This site asks a binder to handle two kinds of chemistry at once. One part is a stretch of β-strand, with backbone groups available for hydrogen bonding among aromatic, aliphatic and hydroxyl side chains. Beside it is a charged patch, where two glutamates lie near an arginine. The target is a DUF4926 domain-containing protein from Mycobacteriaceae, and the binder is a 125-residue nanobody. All structures and binding effects described here come from computation, not from experiment.

Target sequence: MYAEHDVVVLTRDLPEEGLVAGDVGAVVGRYAAGGYEVEFTAADGSTIAVVTLASDDIRPRRRREILHVREVA

Starting nanobody: DVQLVESGGGSVQAGGSLRLSCAASGKTSSILAMGWFRQAPGKEREGVAAGPRGGDSTYYADSVKGRFTVSLDNAENTVYLQMNSLKPEDTALYYCAAAKYFSARRFSPGSVIYWGQGTQVTVSS

The predicted pose of the binder on its target:
């Protein structure tokens, strides 16, 4: 169960959105039918994508994860 | 697992209206969005309109904005497409699609997990 503003990690590729598993996003809403609206933002503050995802498509960050960066094309 | 059954296609004169419907049956819990694609002869299949289940956000192709309205009935697992002010260029095979994610910015075949068989819409001048 994710709350608004939770930081989440994408668990699978979404190539048509330019996203890959491991990309970090934020929950910006949820639907009664069980979908989460997640925003993925670049370092300059621009929005890469806002997508509705199932809970299985996202996970929380783990405490011992080392964060890495990916530059979008 | 999931079957999509379209209805409502047919022939109309330019300026006319049609309403398409598509009911999903089976294990629908994997479906986060439903919508419509179309394919005209010699063209690639394109996303027309879609929305997430239980939400009020929508995607429309630029060519149909203001003329087409997508709506979802979550209780019936049914998506509708109201097509008004139809033009000959709207002639196509229209496919119901059920998707595993939703974006208001695009509706791409890569998001689709189930396709309907398609229903023909023909608009004559």
């Amino acid at each position: 169960m994710y709350a608004e503003h939770d930081v989440v990690v994408l668990t699978r590729d979404l190539p048509e959105e330019g996203l890959v598993a491991g990309d970090v996003g934020a929950v910006v809403g949820r639907y009664a039918a069980g979908g989460y609206e997640v925003e993925f933002t670049a370092a300059d503050g621009s929005t890469i994508a806002v997508v509705t995802l199932a809970s299985d498509d996202i996970r929380p960050r783990r405490r011992r994860e080392i964060l890495h960066v990916r530059e979008v094309a | 697992d999931v079957q999509l059954v379209e209805s409502g296609g047919g022939s109309v004169q330019a300026g006319g209206s049609l309403r398409l419907s598509c009911a999903a049956s089976g294990k629908t819990s994997s479906i986060l969005a439903m919508g419509w694609f179309r394919q005209a002869p010699g063209k690639e299949r394109e996303g027309v309109a879609a929305g997430p289940r239980g939400g009020d956000s929508t995607y429309y192709a630029d060519s149909v904005k203001g003329r087409f309205t997508v709506s979802l009935d979550n209780a019936e697992n049914t998506v509708y497409l109201q097509m008004n002010s139809l033009k000959p260029e709207d002639t196509a095979l229209y496919y119901c699609a059920a998707a595993k994610y939703f974006s208001a910015r695009r509706f791409s075949p890569g998001s689709v997990i189930y396709w309907g068989q398609g229903t023909q819409v023909t608009v004559s001048s």

Residues are numbered sequentially along each chain, not by an antibody scheme. In the starting model, binder Leu32 in CDR1 rests against target Thr52, Leu53 and Ala54, and binder Pro52 in CDR2 meets target Tyr31. CDR3 supplies the rest: Phe102 pairs its backbone with target Thr52, while Lys100, Tyr101, Arg106, Ser108 and Gly110 engage the target's patch of Arg12, Leu14, Glu16 and Glu17.

## Candidate 1: F102I

F102I, in CDR3, is predicted to weaken binding. Binder Phe102 lies against target Thr52 and forms a backbone-to-backbone hydrogen bond with it. With isoleucine, the nanobody cannot be placed reliably on the target. A β-branched side chain may be a poor substitute for a flat ring here. The starting nanobody remains the best design so far.

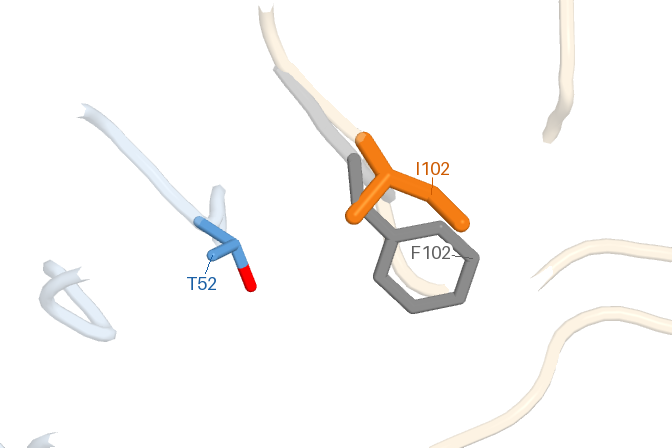
F102I beside target Thr52, with the old side chain gray, the new one orange and target residues blue. Dashes in these pictures mark polar contacts in a single prediction; the text follows the consensus of the predictions, so the two can differ.

## Candidate 2: R105V

The CDR3 replacement R105V is predicted to be neutral. Binder Arg105 only grazes target Thr47 and Ile48, and valine makes no lasting contact. Neither the length nor the charge of this arginine seems to contribute much. With nothing gained, the replacement is not kept.

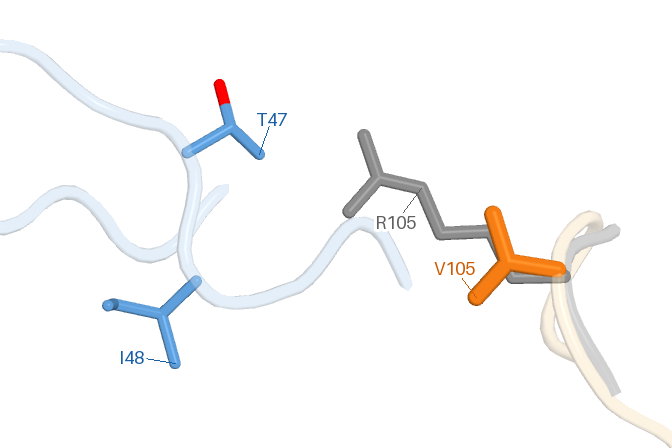
R105V with target Thr47 and Ile48.

## Candidate 3: P52K, Y101F, S108E, P109R

With P52K in CDR2 and Y101F, S108E and P109R in CDR3, the modelled interaction gets weaker. Beforehand, binder Pro52 contacts target Tyr31, Tyr101 lies against target Leu14 and Glu17, Ser108 hydrogen-bonds to target Glu16, and Pro109 brushes that same glutamate. Afterwards there is no dependable binding geometry. S108E could set one carboxylate against another, but no single replacement can be blamed, and the set is dropped.

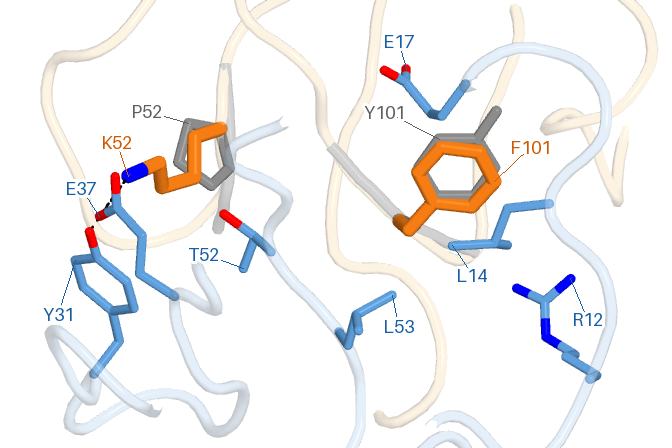
Y101F and P52K among target residues including Leu14, Glu17, Tyr31 and Thr52.

## Candidate 4: L32D

L32D, in CDR1, is predicted to be damaging and is not retained. Binder Leu32 covers target Thr52, Leu53 and Ala54, whereas the aspartate variant has no well-defined position on the target. A short, charged side chain would probably give up that nonpolar contact and pay a price for shedding water against a largely hydrophobic surface.

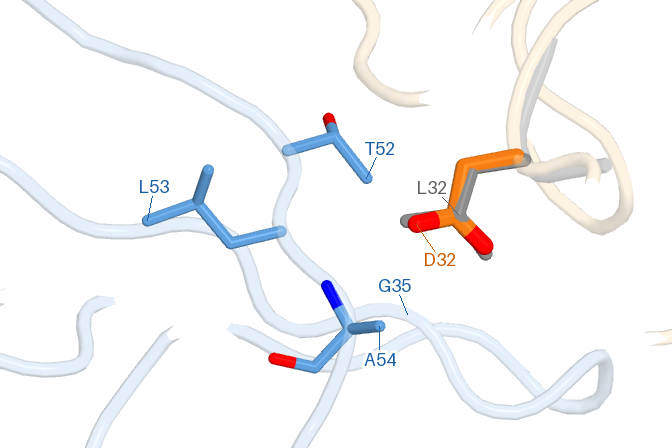
L32D laid onto the earlier design's pose, with target Gly35, Thr52, Leu53 and Ala54.

## Candidate 5: R53G

The CDR2 replacement R53G is predicted to be deleterious. Binder Arg53 has only marginal contact with target Tyr31 and Ala33, yet with glycine the arrangement of the complex becomes uncertain. Such slight contacts do not explain the loss; extra flexibility in the loop might. Arg53 stays.

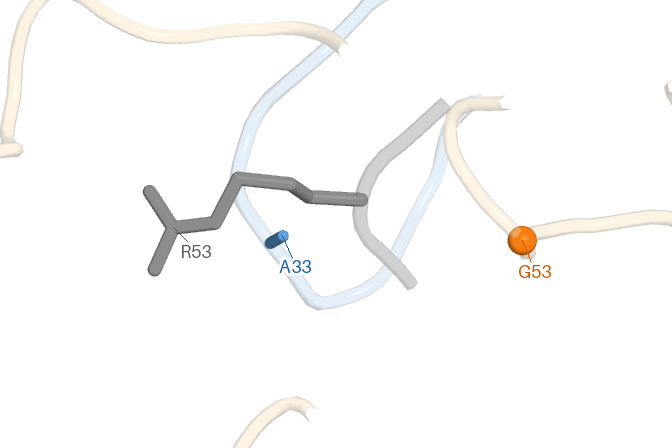
R53G laid onto the earlier design's pose, near target Ala33.

## Candidate 6: R53I

R53I, at the same position, is predicted to be tolerated, with no real change. Isoleucine skims target Tyr31 and Ala33 as arginine does, and elsewhere the backbone hydrogen bond from binder Gly110 to target Glu16 disappears. Read alongside R53G, this suggests that position 53 needs a side chain, perhaps to restrain the backbone, more than it needs a positive charge. The starting nanobody is still the best design so far.

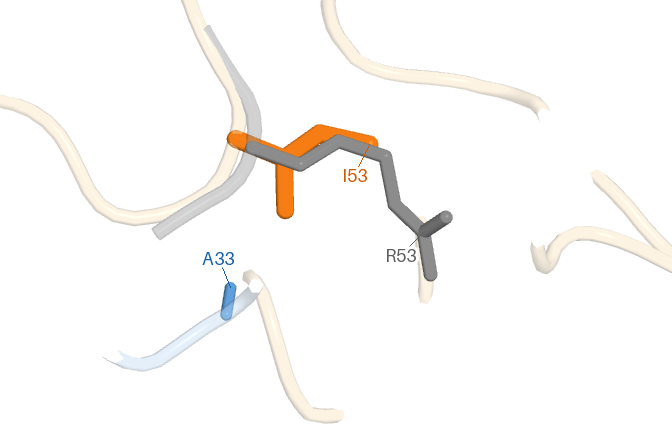
R53I near target Ala33.

## Candidate 7: S29D, S30G, P52N, G54L

With S29D and S30G in CDR1 and P52N and G54L in CDR2, the modelled interaction gets much stronger. Where binder Pro52 simply rested on target Tyr31, Asn52 hydrogen-bonds to target Tyr31 and Thr52 and sits against the threonine. Binder Gly54 hardly reached the target, but Leu54 fits against its Tyr31, Gly35 and Thr52. Binder positions 29 and 30 make no persistent contact before or after.

In CDR3, Tyr101 gains a hydrogen bond to target Glu17, while Ser108 and Gly110 lose theirs to target Glu16. The new polar and nonpolar contacts in CDR2 are a plausible source of the gain, although no replacement is tested alone. All four are carried forward as the best design so far.

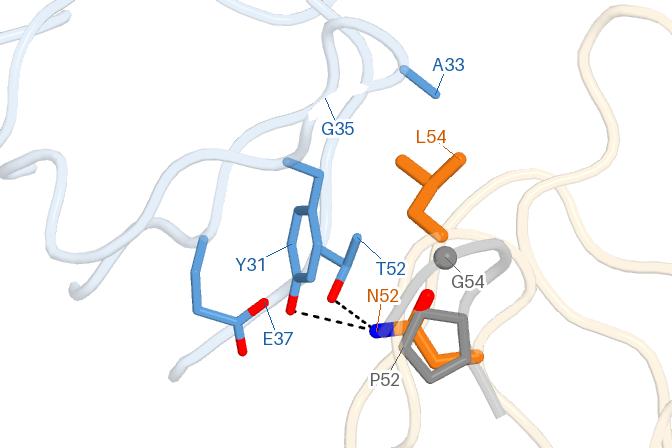
G54L and P52N with target residues including Tyr31, Gly35 and Thr52.

## Candidate 8: D56G

D56G, in CDR2, is predicted to strengthen binding greatly. Neither aspartate nor glycine at this binder position has a stable contact with the target, and the only contact gained is between binder Leu32 and target Thr52. That hardly accounts for so large an effect. Glycine may let the loop settle more comfortably, or removing a negative charge may help against an acidic target. The replacement joins the best design so far.

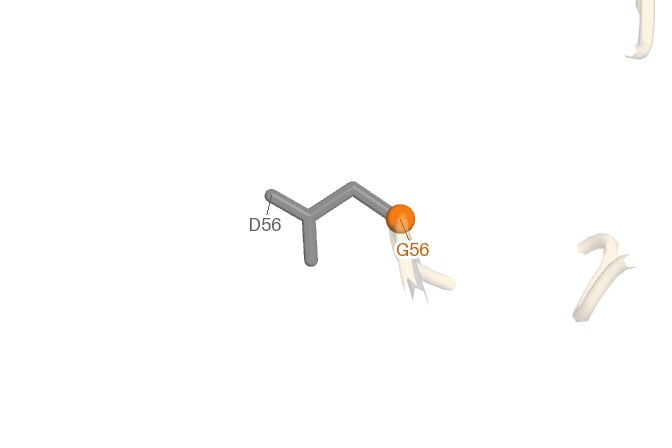
D56G, with no target residue close enough to be drawn.

## Candidate 9: F102Y

The CDR3 replacement F102Y is predicted to weaken binding. Tyrosine keeps both the backbone hydrogen bond and the close contact with target Thr52, although binder Leu32 loses touch with that threonine. The local contacts leave the result unexplained. Since isoleucine also fares poorly, the position may want a ring while having no good place for an added hydroxyl. Phe102 is retained.

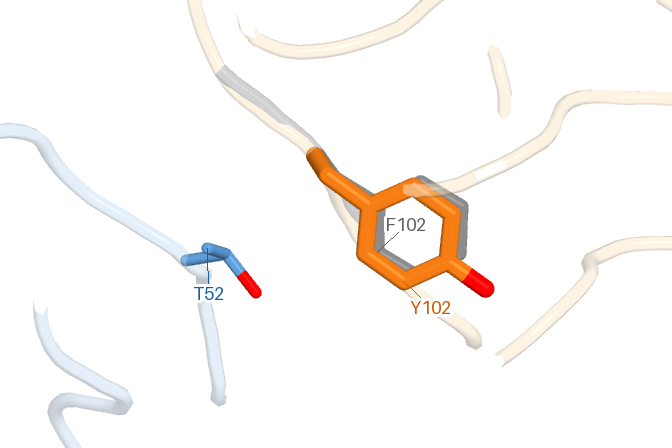
F102Y beside target Thr52.

## Candidate 10: L54F, R106L, S108A, G110T

Combining L54F in CDR2 with R106L, S108A and G110T in CDR3 is predicted to be highly deleterious. Binder Phe54 keeps the leucine's contacts and extends them to target Ala33 and Gly34. Binder Leu106 lies against target Glu16, giving up the arginine's salt bridge to Glu17. Ala108 still contacts Glu16, and Thr110, like the glycine before it, only brushes it.

The binder's hold on target Glu17 is rearranged: Tyr101 loses its contact and hydrogen bond, Ser103 gains a hydrogen bond, and Arg105 forms a salt bridge while also bonding to the backbone of target Glu16. These substitutes may be worth less than the original contacts, or the larger ring at position 54 may fit badly. The causes cannot be separated, and none of the replacements is kept.

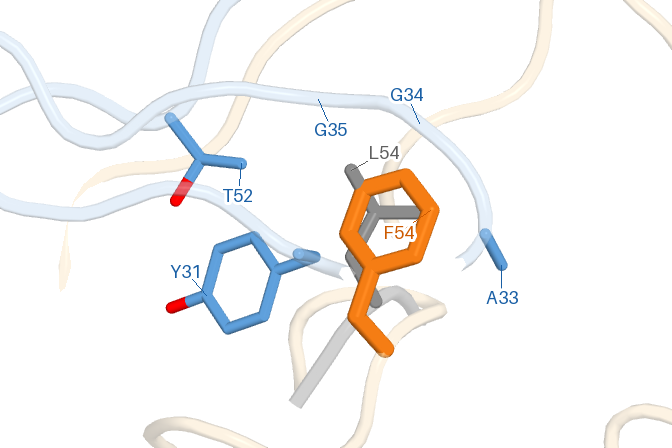
L54F with target Tyr31, Ala33, Gly34, Gly35 and Thr52.

## Candidate 11: S111Q

For S111Q, in CDR3, the modelled interaction stays about the same. Glutamine, like serine, sits at the fringe of target Glu16, and binder Arg106 picks up a contact with that glutamate. The longer polar side chain apparently finds little to do, so the best design so far keeps Ser111.

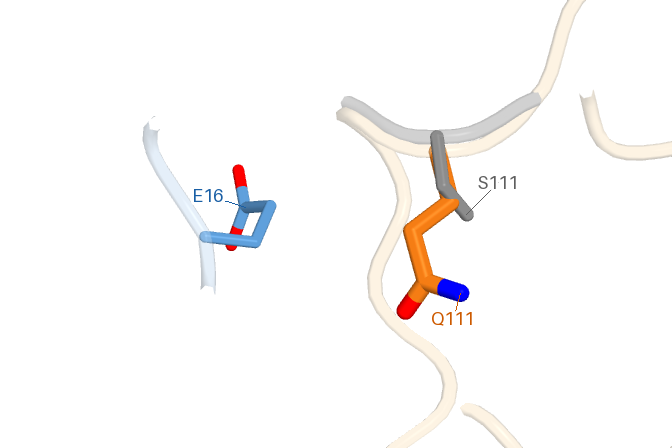
S111Q near target Glu16.

## Candidate 12: I113A

I113A, in CDR3, is predicted to be beneficial. Neither side chain contacts the target consistently, so the effect is probably indirect. Binder Lys100 no longer presses against target Arg12, which ends a close approach of two positive charges, and binder Leu32 slips off target Thr52. The smaller residue may allow CDR3 to shift and relieve that repulsion. This becomes the best design so far.

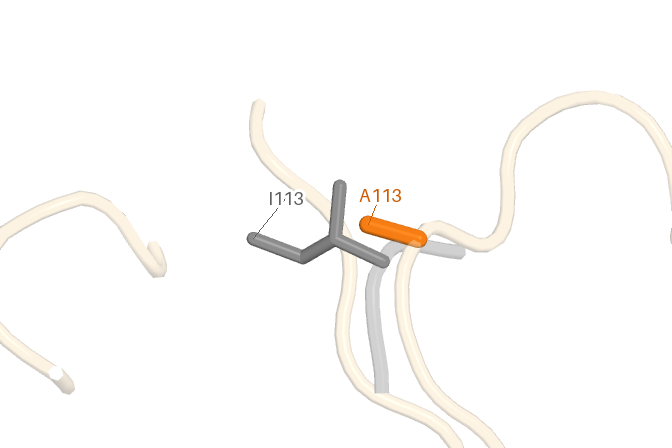
I113A, with no target residue near enough to be shown.

## Candidate 13: L32G, N52Q, L54N, F102I

With L32G, N52Q, L54N and F102I, spread over all three CDRs, the modelled interaction gets far weaker. No credible docked arrangement remains. The replacements remove the binder side chain that covers target Leu53 and Ala54, lengthen the amide that bonds to target Tyr31 and Thr52, make the neighbouring leucine polar, and take away the ring beside Thr52. F102I is unfavorable alone in an earlier background, but the share of each here is unknown. The set is discarded.

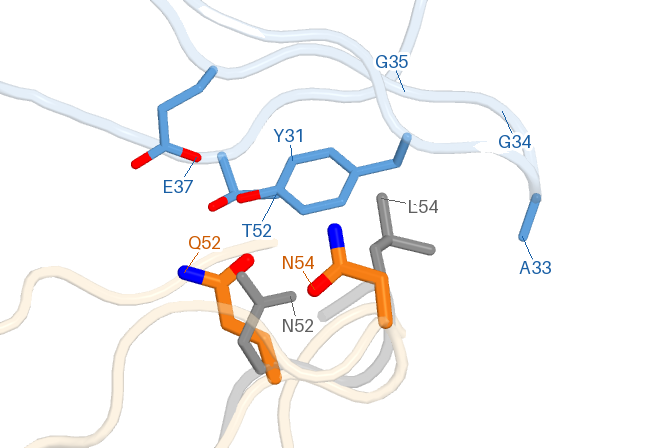
L54N and N52Q laid onto the earlier design's pose, with target residues including Tyr31, Gly35 and Thr52.

## Candidate 14: G110K

The CDR3 replacement G110K is predicted to be damaging. Binder Gly110 scarcely reaches target Glu16, whereas lysine lies against it, though without a salt bridge. Binder Ser108 regains its hydrogen bond to Glu16, and Leu32 its contact with target Thr52. These added contacts do not explain a loss. The loop may depend on glycine's small size or backbone freedom, and Gly110 stays.

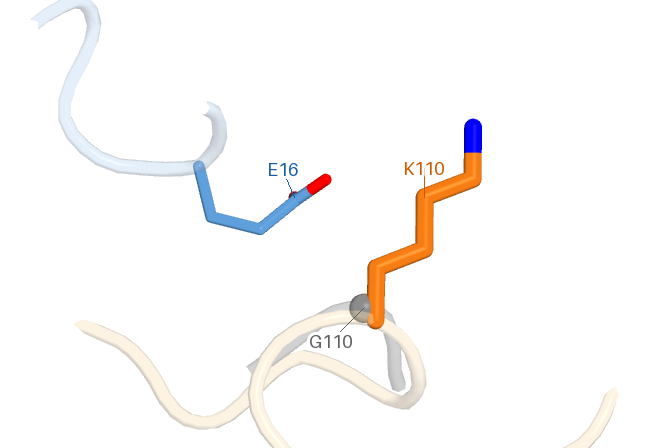
G110K beside target Glu16.

## Candidate 15: S103D

S103D, also in CDR3, is predicted to weaken binding. Binder Ser103 lightly touches target Glu17, Val50 and Val51. Aspartate presses against Val51 and Glu17, bringing two negative charges together. Binder Tyr101 loses its hydrogen bond to Glu17, and both Asn52 and Phe102 lose their snug fit against target Thr52. Repulsion probably disturbs the interface more than the restored Leu32 contact with Thr52 and Ser108 bond to Glu16 can offset. Serine is kept.

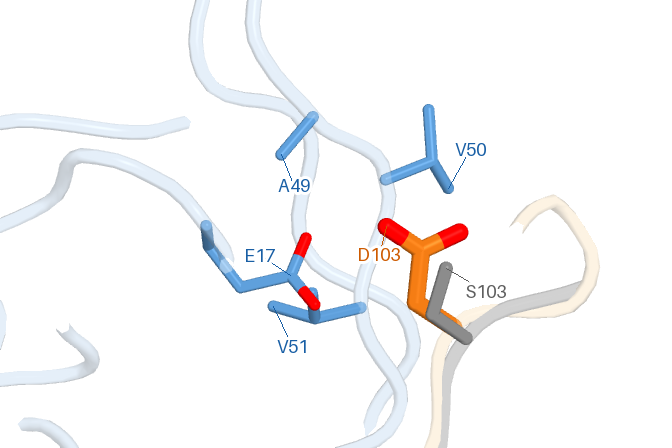
S103D with target Glu17, Ala49, Val50 and Val51.

## Candidate 16: F102L

F102L, in CDR3, is predicted to be strongly deleterious and is not adopted. Leucine preserves the backbone hydrogen bond to target Thr52 but no longer nestles against that residue. Binder Asn52 and Leu54 also lose their close fit there, and Tyr101 its hydrogen bond to target Glu17.

In exchange, binder Ala104 pairs its backbone with target Val50, Ser103 bonds to Glu17, and Leu32 reaches Thr52. Isoleucine, tyrosine and leucine all fall short, which suggests that the plain phenyl ring best suits the cluster of side chains around target Thr52.

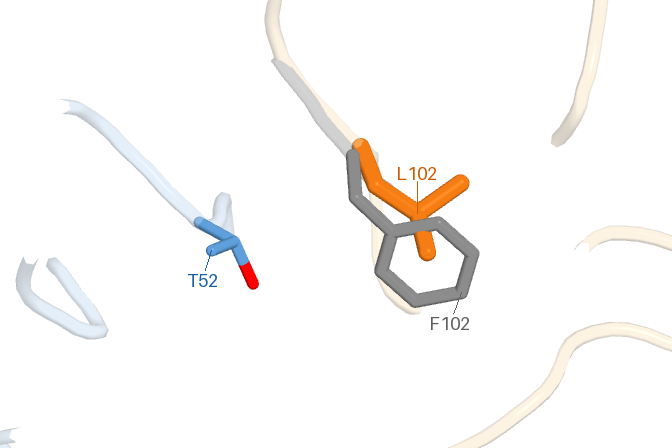
F102L beside target Thr52.

## Candidate 17: L32F, N52R, R105K, S108G

Together, L32F in CDR1, N52R in CDR2, and R105K and S108G in CDR3 are predicted to weaken binding severely. Beforehand, binder Leu32 covers target Leu53 and Ala54, Asn52 bonds to target Tyr31 and Thr52, Arg105 skirts target residues 47 to 50, and Ser108 touches target Glu16. The variant settles into no trustworthy position. Crowding from the larger residues at 32 and 52 is a possible cause, though neither is tested alone. The set is rejected.

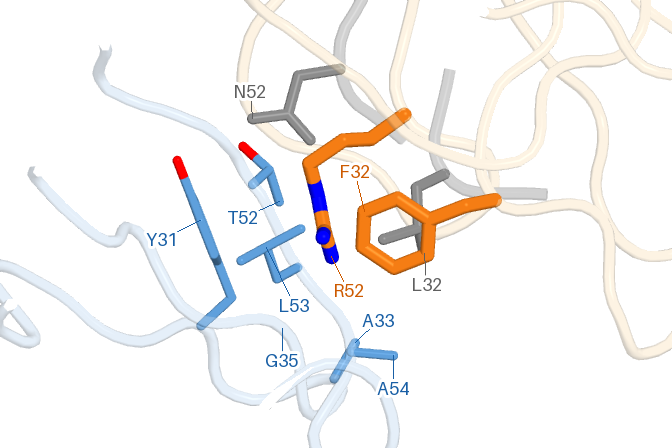
N52R and L32F laid onto the earlier design's pose, with target residues including Tyr31, Thr52, Leu53 and Ala54.

## The resulting design

The best design overall is candidate 12, which carries S29D, S30G, P52N, G54L, D56G and I113A. It is predicted to bind far more strongly than the starting nanobody, and its interface is modelled with confidence.

Final nanobody: DVQLVESGGGSVQAGGSLRLSCAASGKTDGILAMGWFRQAPGKEREGVAAGNRLGGSTYYADSVKGRFTVSLDNAENTVYLQMNSLKPEDTALYYCAAAKYFSARRFSPGSVAYWGQGTQVTVSS

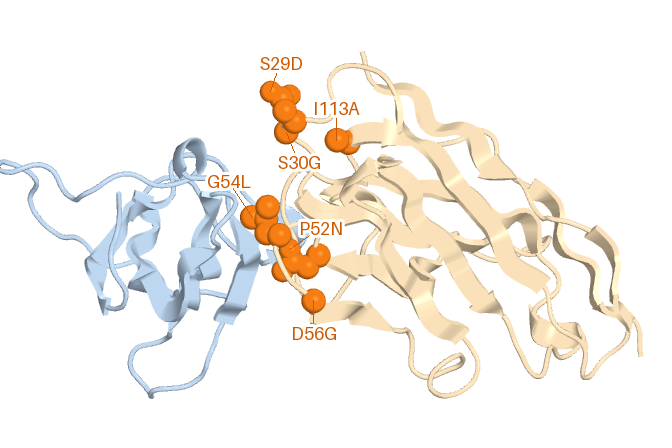
The whole final complex, with the target pale blue, the binder pale orange and the side chains that differ from the start as orange spheres.

## What the target wants

The predictions favor a close fit around target Thr52 and Tyr31. At binder position 102 they prefer phenylalanine, which combines backbone pairing with contact against Thr52. They also favor a short amide at 52 for hydrogen bonding and a leucine at 54 against target Tyr31, Gly35 and Thr52, although these two are supported only as part of a group. Position 32 appears to need a nonpolar side chain such as leucine over target Leu53 and Ala54.

At the charged patch, the favored model uses binder Tyr101 to cover target Leu14 and Val51 and hydrogen-bond to Glu17, with Arg106 supplying a salt bridge to the same glutamate. Binder Ser108 and Ser111 rest against target Glu16, and Lys100 meets target Arg12 through a backbone hydrogen bond. Away from direct contact, glycine at 56 and alanine at 113 are predicted to be advantageous.

The predictions argue against aspartate at binder positions 32 and 103, glycine at 53, lysine at 110, and isoleucine, leucine or tyrosine at 102. They favor preserving the fit at target Thr52 and keeping like charges apart over simply adding contacts.